# Designing a minibinder against bacterial nucleoside diphosphate kinase

This site on a bacterial nucleoside diphosphate kinase poses a mixed chemical problem. An exposed loop presents proline and phenylalanine rings, while a neighbouring region offers lysine, arginine, histidine and tyrosine. A binder spanning both meets nonpolar surface alongside charged and polar groups that are costly to bury without partners.

Target sequence: MGRKERSLLIIKPDAVKRNLVGKILAQVENAGFKILDLKMLKIKKDKAQRFYGVHNGKPFYKELVNYISSGSIIPILLEKENAISDLRELIGNTDPAKAAPDTIRRNFALSITENSVHASDSKKTFEFESKFFFNRKKQ

Starting minibinder, 78 residues: MSKKEKKKRELLAEKVKEANPDADDESIKSMVDIYFETKGQEDKPAAMKEKTGMPEDFLAMTISKFNELLKEVEEELK

Predicted complex (target, then binder):
Amino acid sequence: MGRKERSLLIIKPDAVKRNLVGKILAQVENAGFKILDLKMLKIKKDKAQRFYGVHNGKPFYKELVNYISSGSIIPILLEKENAISDLRELIGNTDPAKAAPDTIRRNFALSITENSVHASDSKKTFEFESKFFFNRKKQ
Amino acid sequence: MSKKEKKKRELLAEKVKEANPDADDESIKSMVDIYFETKGQEDKPAAMKEKTGMPEDFLAMTISKFNELLKEVEEELK
Repeated sequence: MGRKERSLLIIKPDAVKRNLVGKILAQVENAGFKILDLKMLKIKKDKAQRFYGVHNGKPFYKELVNYISSGSIIPILLEKENAISDLRELIGNTDPAKAAPDTIRRNFALSITENSVHASDSKKTFEFESKFFFNRKKQ
Repeated sequence: MSKKEKKKRELLAEKVKEANPDADDESIKSMVDIYFETKGQEDKPAAMKEKTGMPEDFLAMTISKFNELLKEVEEELK
């Protein structure tokens, strides 16, 4: 029996502002992912810095922090066999001009930076990112 | 690396520093070098992540801003 795996998708402010949430969720479910949890929130700059790591000496790091905190985001906990690799494939290349047909970024992304979605790229990053939004319990 | 390519990298680093006065010079140089080293990669943010360990979203922001500034540099070198 194949082992179920989890990954994290974040719908970014550029997609939320354009009312693409329903379309993105439909594409995700049509690809065979099970949604385990989701929430909508707006994070402040200090929380965005903790998510991305504090990199104040790096050029344009402040612009990234400003972007992700500029509007509502939707973190979504997902489950599927091979979820991490399959979700990365579903969202497509970071640059929408290079994203394969029928990927989320090909369908909806505006640019390499306003690219609609974020997906965990490894098990290690998934563990960090999921705990950041979905404290695993619980207490 | 040719004289023209060295000058292009130096001018880009100058513009990046002007836009990011609080960024440290070694970080700017490192990011500029990696930006050019990953030219032509199909997934440039992923290639840069392999070299830097930085988040994909940060690297995408860097690429976008460096692309804009490089256009200015190339215009100055005409």

All structures and binding effects here are computed, not measured, and may be mistaken. Each round alters the template, the best design so far, and its substitutions carry forward only if predicted binding improves.

## Round 1

What does P45V do to the interaction with the target?

It is predicted to loosen it. In binder helix 3, Pro45 rests on target Thr94, and valine keeps that contact while also reaching Ile112. The contacts do not explain the decline.

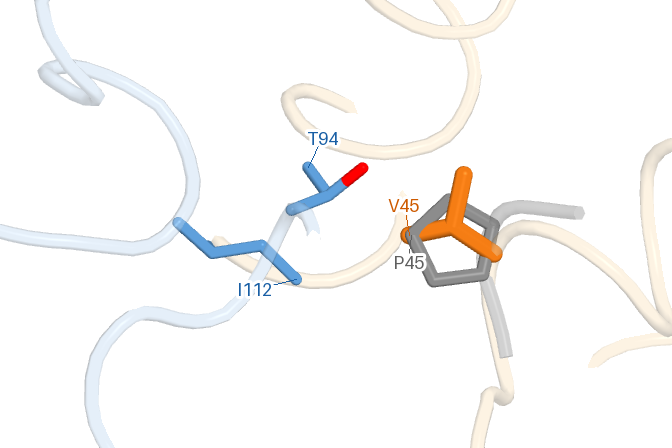
P45V beside target Thr94 and Ile112, with the old side chain gray, the new one orange and target residues blue. Dashes in these pictures mark polar contacts in a single prediction; the text follows the consensus of the predictions, so the two can differ.

## Round 2

Does binding go down after N20D?

No, predicted binding goes up, and Asp20 enters the template. This binder loop position still touches target Phe60 and hydrogen bonds to its backbone, but it leaves Pro59 and puts a negative charge near Glu63. Elsewhere, binder Val16 shifts to target Phe60, and binder Phe58 and Lys65 gain target Pro59 and Glu63, respectively. This rearrangement may outweigh the repulsion and the contacts lost.

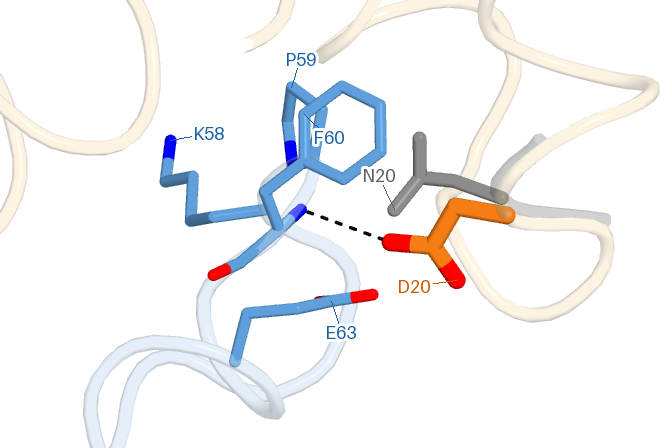
N20D with target Pro59, Phe60 and Glu63.

## Round 3

Does F58L retain, exceed or fall short of the template's binding?

It retains it in the model, so Phe58 stays. From binder helix 4, the ring lies against target Lys58, Pro59, Tyr61 and Leu64. Leucine keeps the last two and adds His55, suggesting that a smaller hydrophobic side chain can serve.

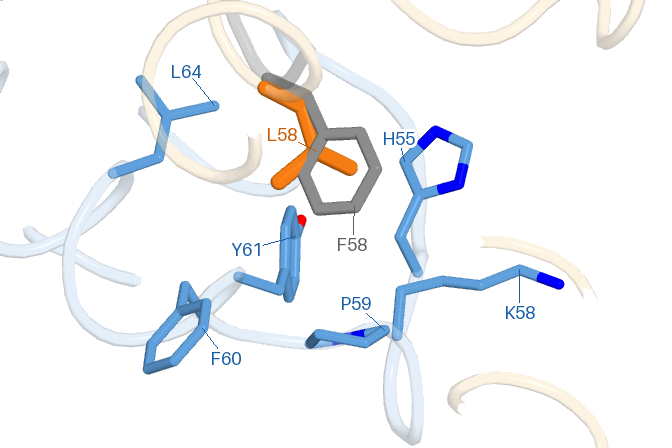
F58L among target His55, Lys58, Pro59, Tyr61 and Leu64.

## Round 4

Is the binder improved by S27P/M61Q?

It appears not; predicted binding worsens greatly. Binder position 27 still touches target Lys58, while position 61 keeps target Thr113 and trades Glu63 for Leu64. Binder Asp57 loses its hydrogen bond and packing with target Tyr52. Proline may distort helix 2, and glutamine in helix 4 may be too polar, but this round cannot separate them.

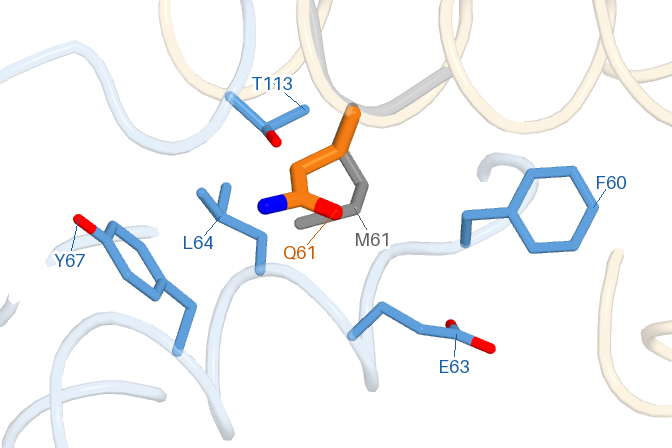
M61Q with target Glu63, Leu64 and Thr113.

## Round 5

Is F58Q harmful or helpful to the complex?

Harmful, by prediction. Glutamine still meets target Tyr61 and Leu64 but gives up Lys58 and Pro59. Leucine loses the same contacts without penalty, so the likely cost is a polar amide in hydrophobic surroundings.

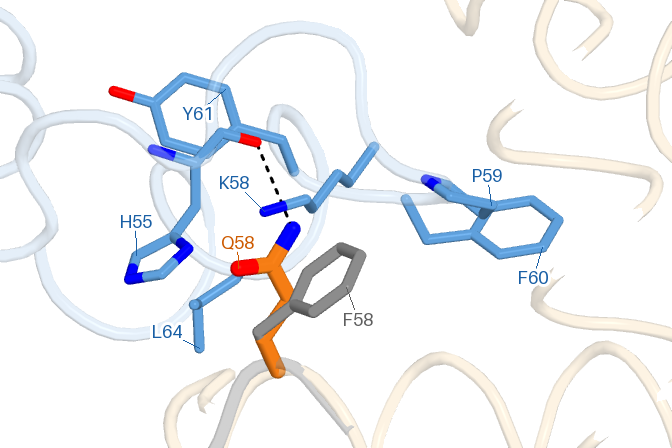
F58Q among target Lys58, Pro59, Tyr61 and Leu64.

## Round 6

What effect does E42D have on the interaction?

Nothing notable; the modelled interaction holds. Glu42, in a binder loop, only grazes target Asn93 and Lys98. Aspartate hydrogen bonds to that asparagine, and binder Asp43 gains hydrogen bonds to target Thr94. These may merely replace bonds to water.

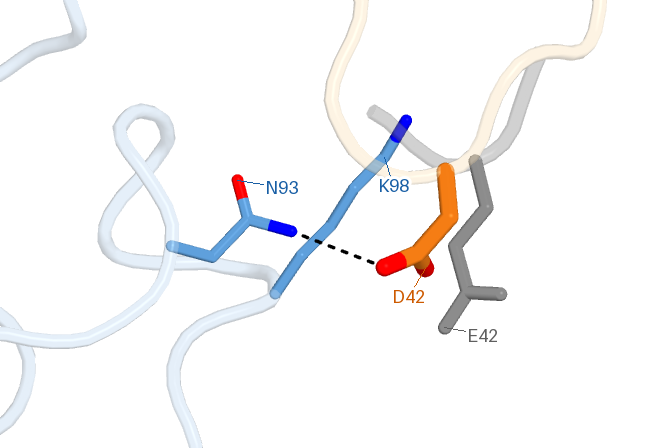
E42D beside target Asn93 and Lys98.

## Round 7

After A19L/E56Q, does binding drop?

Yes, it is predicted to drop. In binder helix 1, Leu19 touches target Phe60 as alanine does. In helix 4, Gln56 exchanges a salt bridge with target Arg88 for a hydrogen bond to Thr94. The lost charge is a plausible cause, though neither substitution is tested alone.

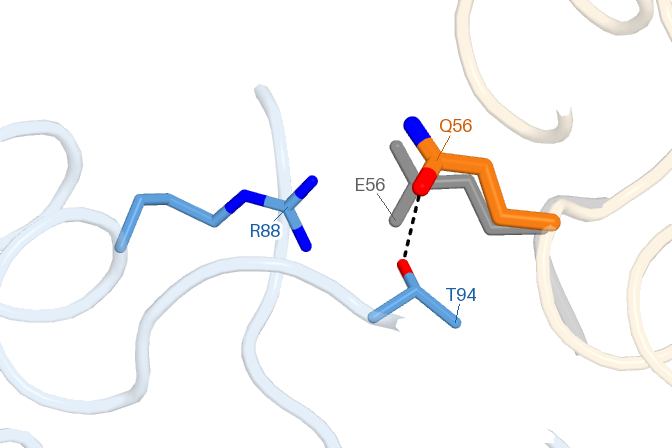
E56Q with target Arg88 and Thr94.

## Round 8

Does F58L/E75K match, beat or trail the template?

It matches it in computed binding. Leu58 again meets target His55, Tyr61 and Leu64. Farther along binder helix 4, position 75 makes no lasting target contact with either charge, which may be why the reversal adds nothing.

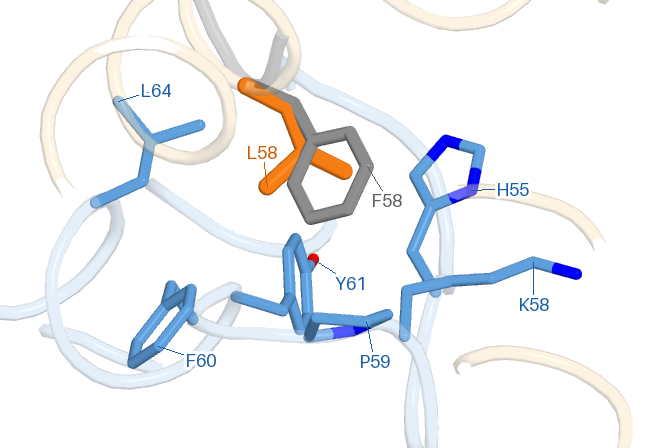
F58L with target His55, Tyr61 and Leu64.

## Round 9

Does D57E/T62Y improve the binder?

It appears not; modelled binding is far weaker. Both positions lie in binder helix 4. Glu57 keeps the hydrogen bond to target Tyr52 and adds one to His118, but loses aspartate's salt bridge with Lys12. Tyr62 presses on target Pro59, which threonine only brushes, and binder Phe58 loses that proline. The longer acid, the bulky ring or both could be responsible.

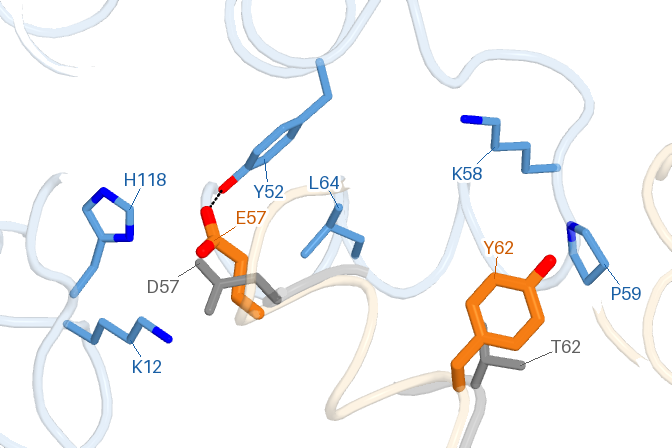
D57E/T62Y with target Lys12, Tyr52, Pro59 and His118.

## Round 10

Does S27Q help or harm the complex?

Neither; the prediction is roughly neutral. In binder helix 2, serine already touches target Lys58. Glutamine adds a hydrogen bond to it and reaches target Gly57, but ordering a flexible side chain may offset these gains.

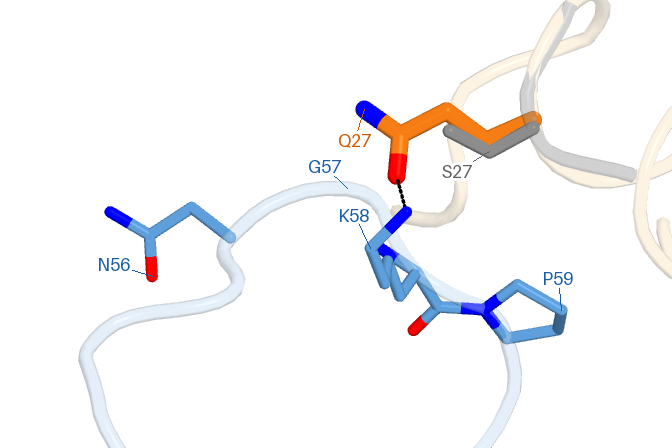
S27Q beside target Gly57 and Lys58.

## Round 11

What does M61N do to the interaction?

It loosens it in the model. Binder Met61 lies against target Glu63 and Thr113. Asparagine keeps the threonine and hydrogen bonds to the backbone of target Phe60, but loses Glu63. A short amide seems a poor replacement for methionine's long nonpolar chain.

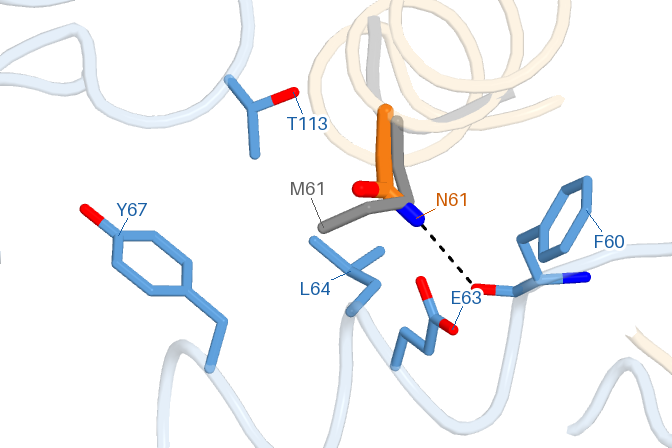
M61N with target Phe60, Glu63 and Thr113.

## Round 12

Does binding decline with D20E?

Yes, predicted binding declines. Glutamate keeps the hydrogen bond to target Phe60, stays near Glu63 and adds contact with Pro59. However, binder Asp22 loses its salt bridge with target Lys62, and binder Phe58 leaves target Pro59. With charge unchanged, the extra length probably unsettles this binder loop.

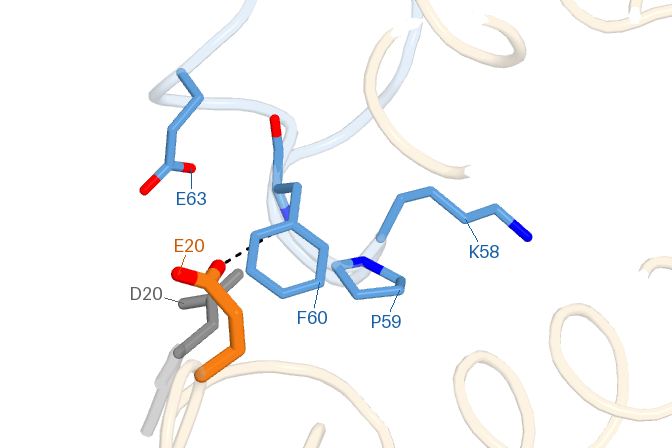
D20E with target Pro59, Phe60 and Glu63.

## Round 13

Does P45A retain, exceed or fall short of the template's binding?

It is expected to retain it. In this template, Pro45 touches target Thr94 and Ile112, and alanine keeps only Thr94. Binder Glu56 gains a hydrogen bond to that threonine and a salt bridge with target Arg105, perhaps compensating.

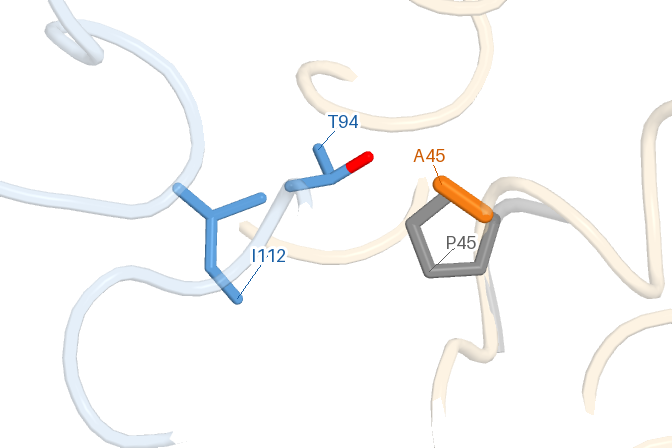
P45A beside target Thr94 and Ile112.

## Round 14

Is the binder improved by P45V/P55S?

It appears so; predicted binding strengthens, and both substitutions join the template. Val45 touches target Thr94 and Ile112, as proline does. In the loop before binder helix 4, Ser55 replaces proline's packing against target Tyr52 with a hydrogen bond to His55. P45V alone is unfavorable in round 1, which points toward serine or the combination, but that template differs and P55S is not tested alone.

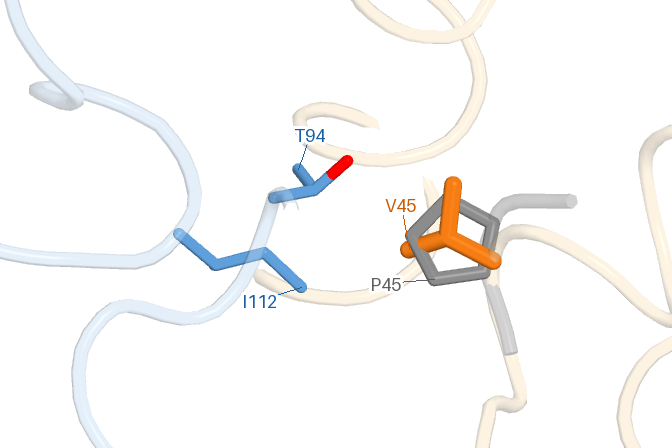
P45V with target Thr94 and Ile112.

## Round 15

Is F58L harmful or helpful in the new template?

Neither; computed binding stays level. Binder Phe58 now contacts target His55, Lys58, Pro59 and Leu64, and leucine keeps all but Pro59. Hydrophobic character again seems to matter more than the ring itself.

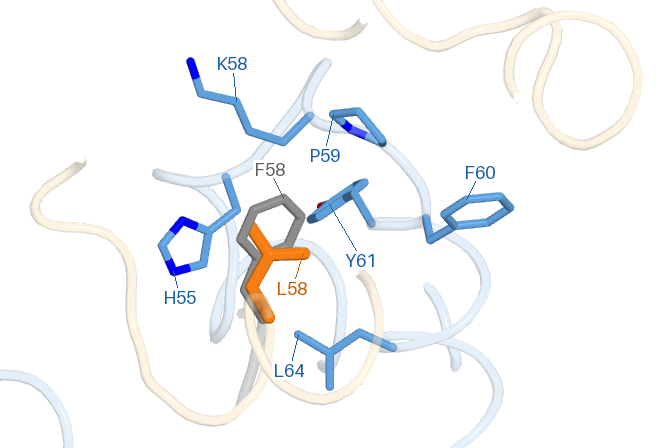
F58L among target His55, Lys58, Pro59 and Leu64.

## Round 16

How does V45E/F58D affect the interaction?

It is predicted to loosen it severely. Glu45 keeps valine's contacts but brings charge beside target Ile112. Asp58 keeps target Leu64, touches Tyr52 and hydrogen bonds to His55, while losing Lys58 and Pro59. Binder Ser55 loses its own bond to that histidine. Although binder Asp57 gains salt bridges with target Arg88 and Arg105, burying one or both new carboxylates probably costs more.

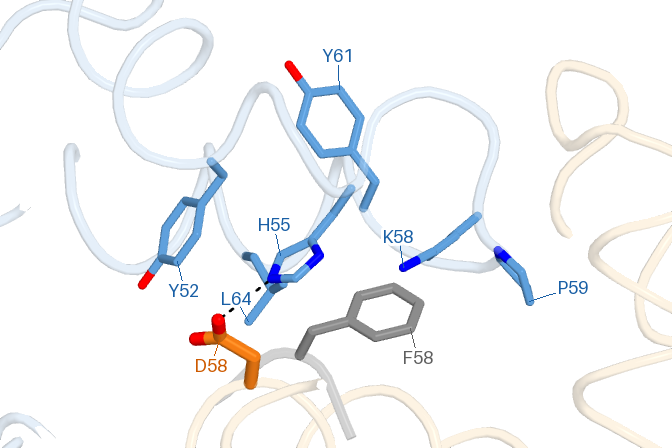
F58D with target Tyr52, His55, Lys58, Pro59 and Leu64.

## Round 17

Does binding go down after V45I?

No, it stays level in the model. Isoleucine covers target Thr94 and Ile112 as valine does. Binder Glu56 loses its packing against target Thr94 and its salt bridge with Arg105, with no evident net cost.

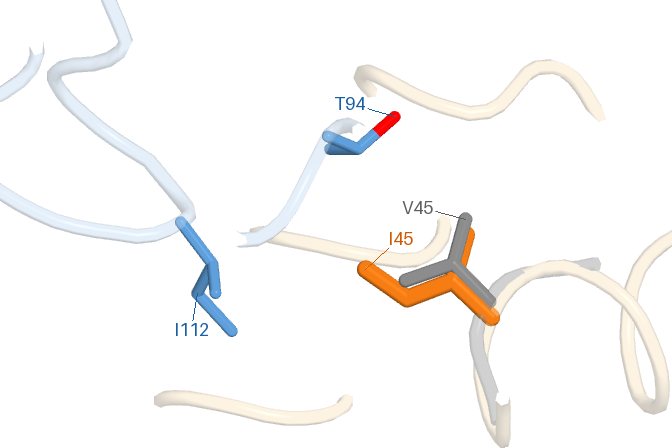
V45I beside target Thr94 and Ile112.

## Round 18

Does I63V equal, surpass or fall below the template?

It equals it in predicted binding. In binder helix 4, Ile63 only skims target Ile112, whereas valine settles against it. Binder Asp57 and Met61 gain contact with target Leu64, but binder Thr62 loses its hydrogen bond to the backbone of target Pro59. The changes may cancel.

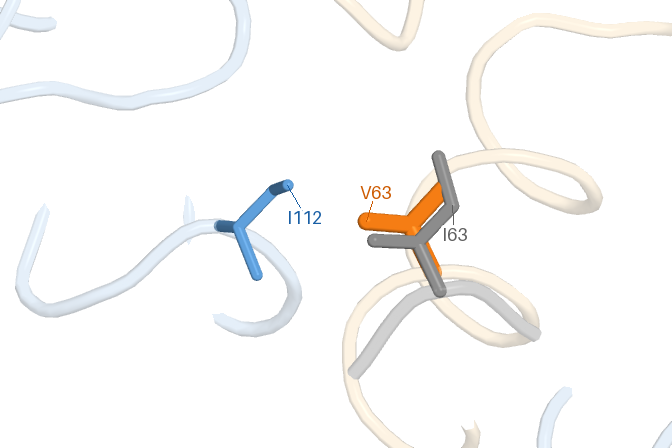
I63V beside target Ile112.

## What this target wants from a binder

The best design comes from round 14 and carries N20D/P45V/P55S. It is predicted to bind better than the start, and its interface is modelled with confidence.

Final sequence: MSKKEKKKRELLAEKVKEADPDADDESIKSMVDIYFETKGQEDKVAAMKEKTGMSEDFLAMTISKFNELLKEVEEELK

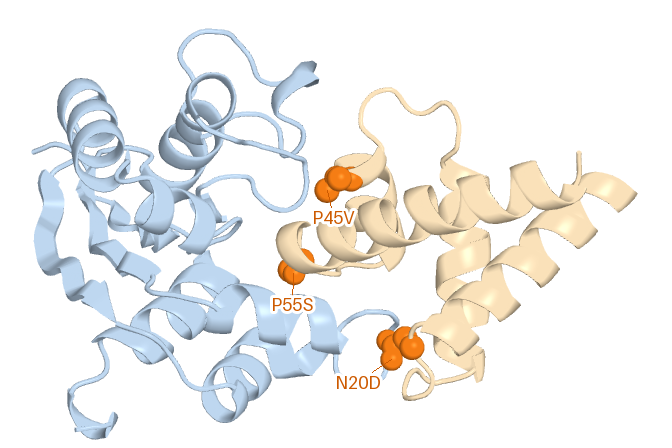
The final complex, with the target pale blue, the binder pale orange and the N20D/P45V/P55S side chains as orange spheres.

Around the target's Pro59 and Phe60 loop, the predictions favor hydrophobic cover, supplied by binder Val16, Ile28, Met31, Phe58, Phe66 and Leu69. Binder position 58 accepts phenylalanine or leucine but fares worse with glutamine. Position 20 prefers aspartate to asparagine or glutamate, and position 61 prefers methionine to asparagine.

In the basic region, the favored design pairs binder Glu56 with target Arg88 and Arg105, and binder Asp57 with target Lys12, though only double substitutions test these acids. Binder Val45 and Ser55 are favored together, with isoleucine equally acceptable at 45.

The largest predicted losses also come from pairs, so the cautions are tentative: avoid proline within helix 2, a longer acid at 57 combined with bulk at 62, and new charges at hydrophobic contacts. Extra hydrogen bonds at binder positions 27 and 42 bring no predicted gain.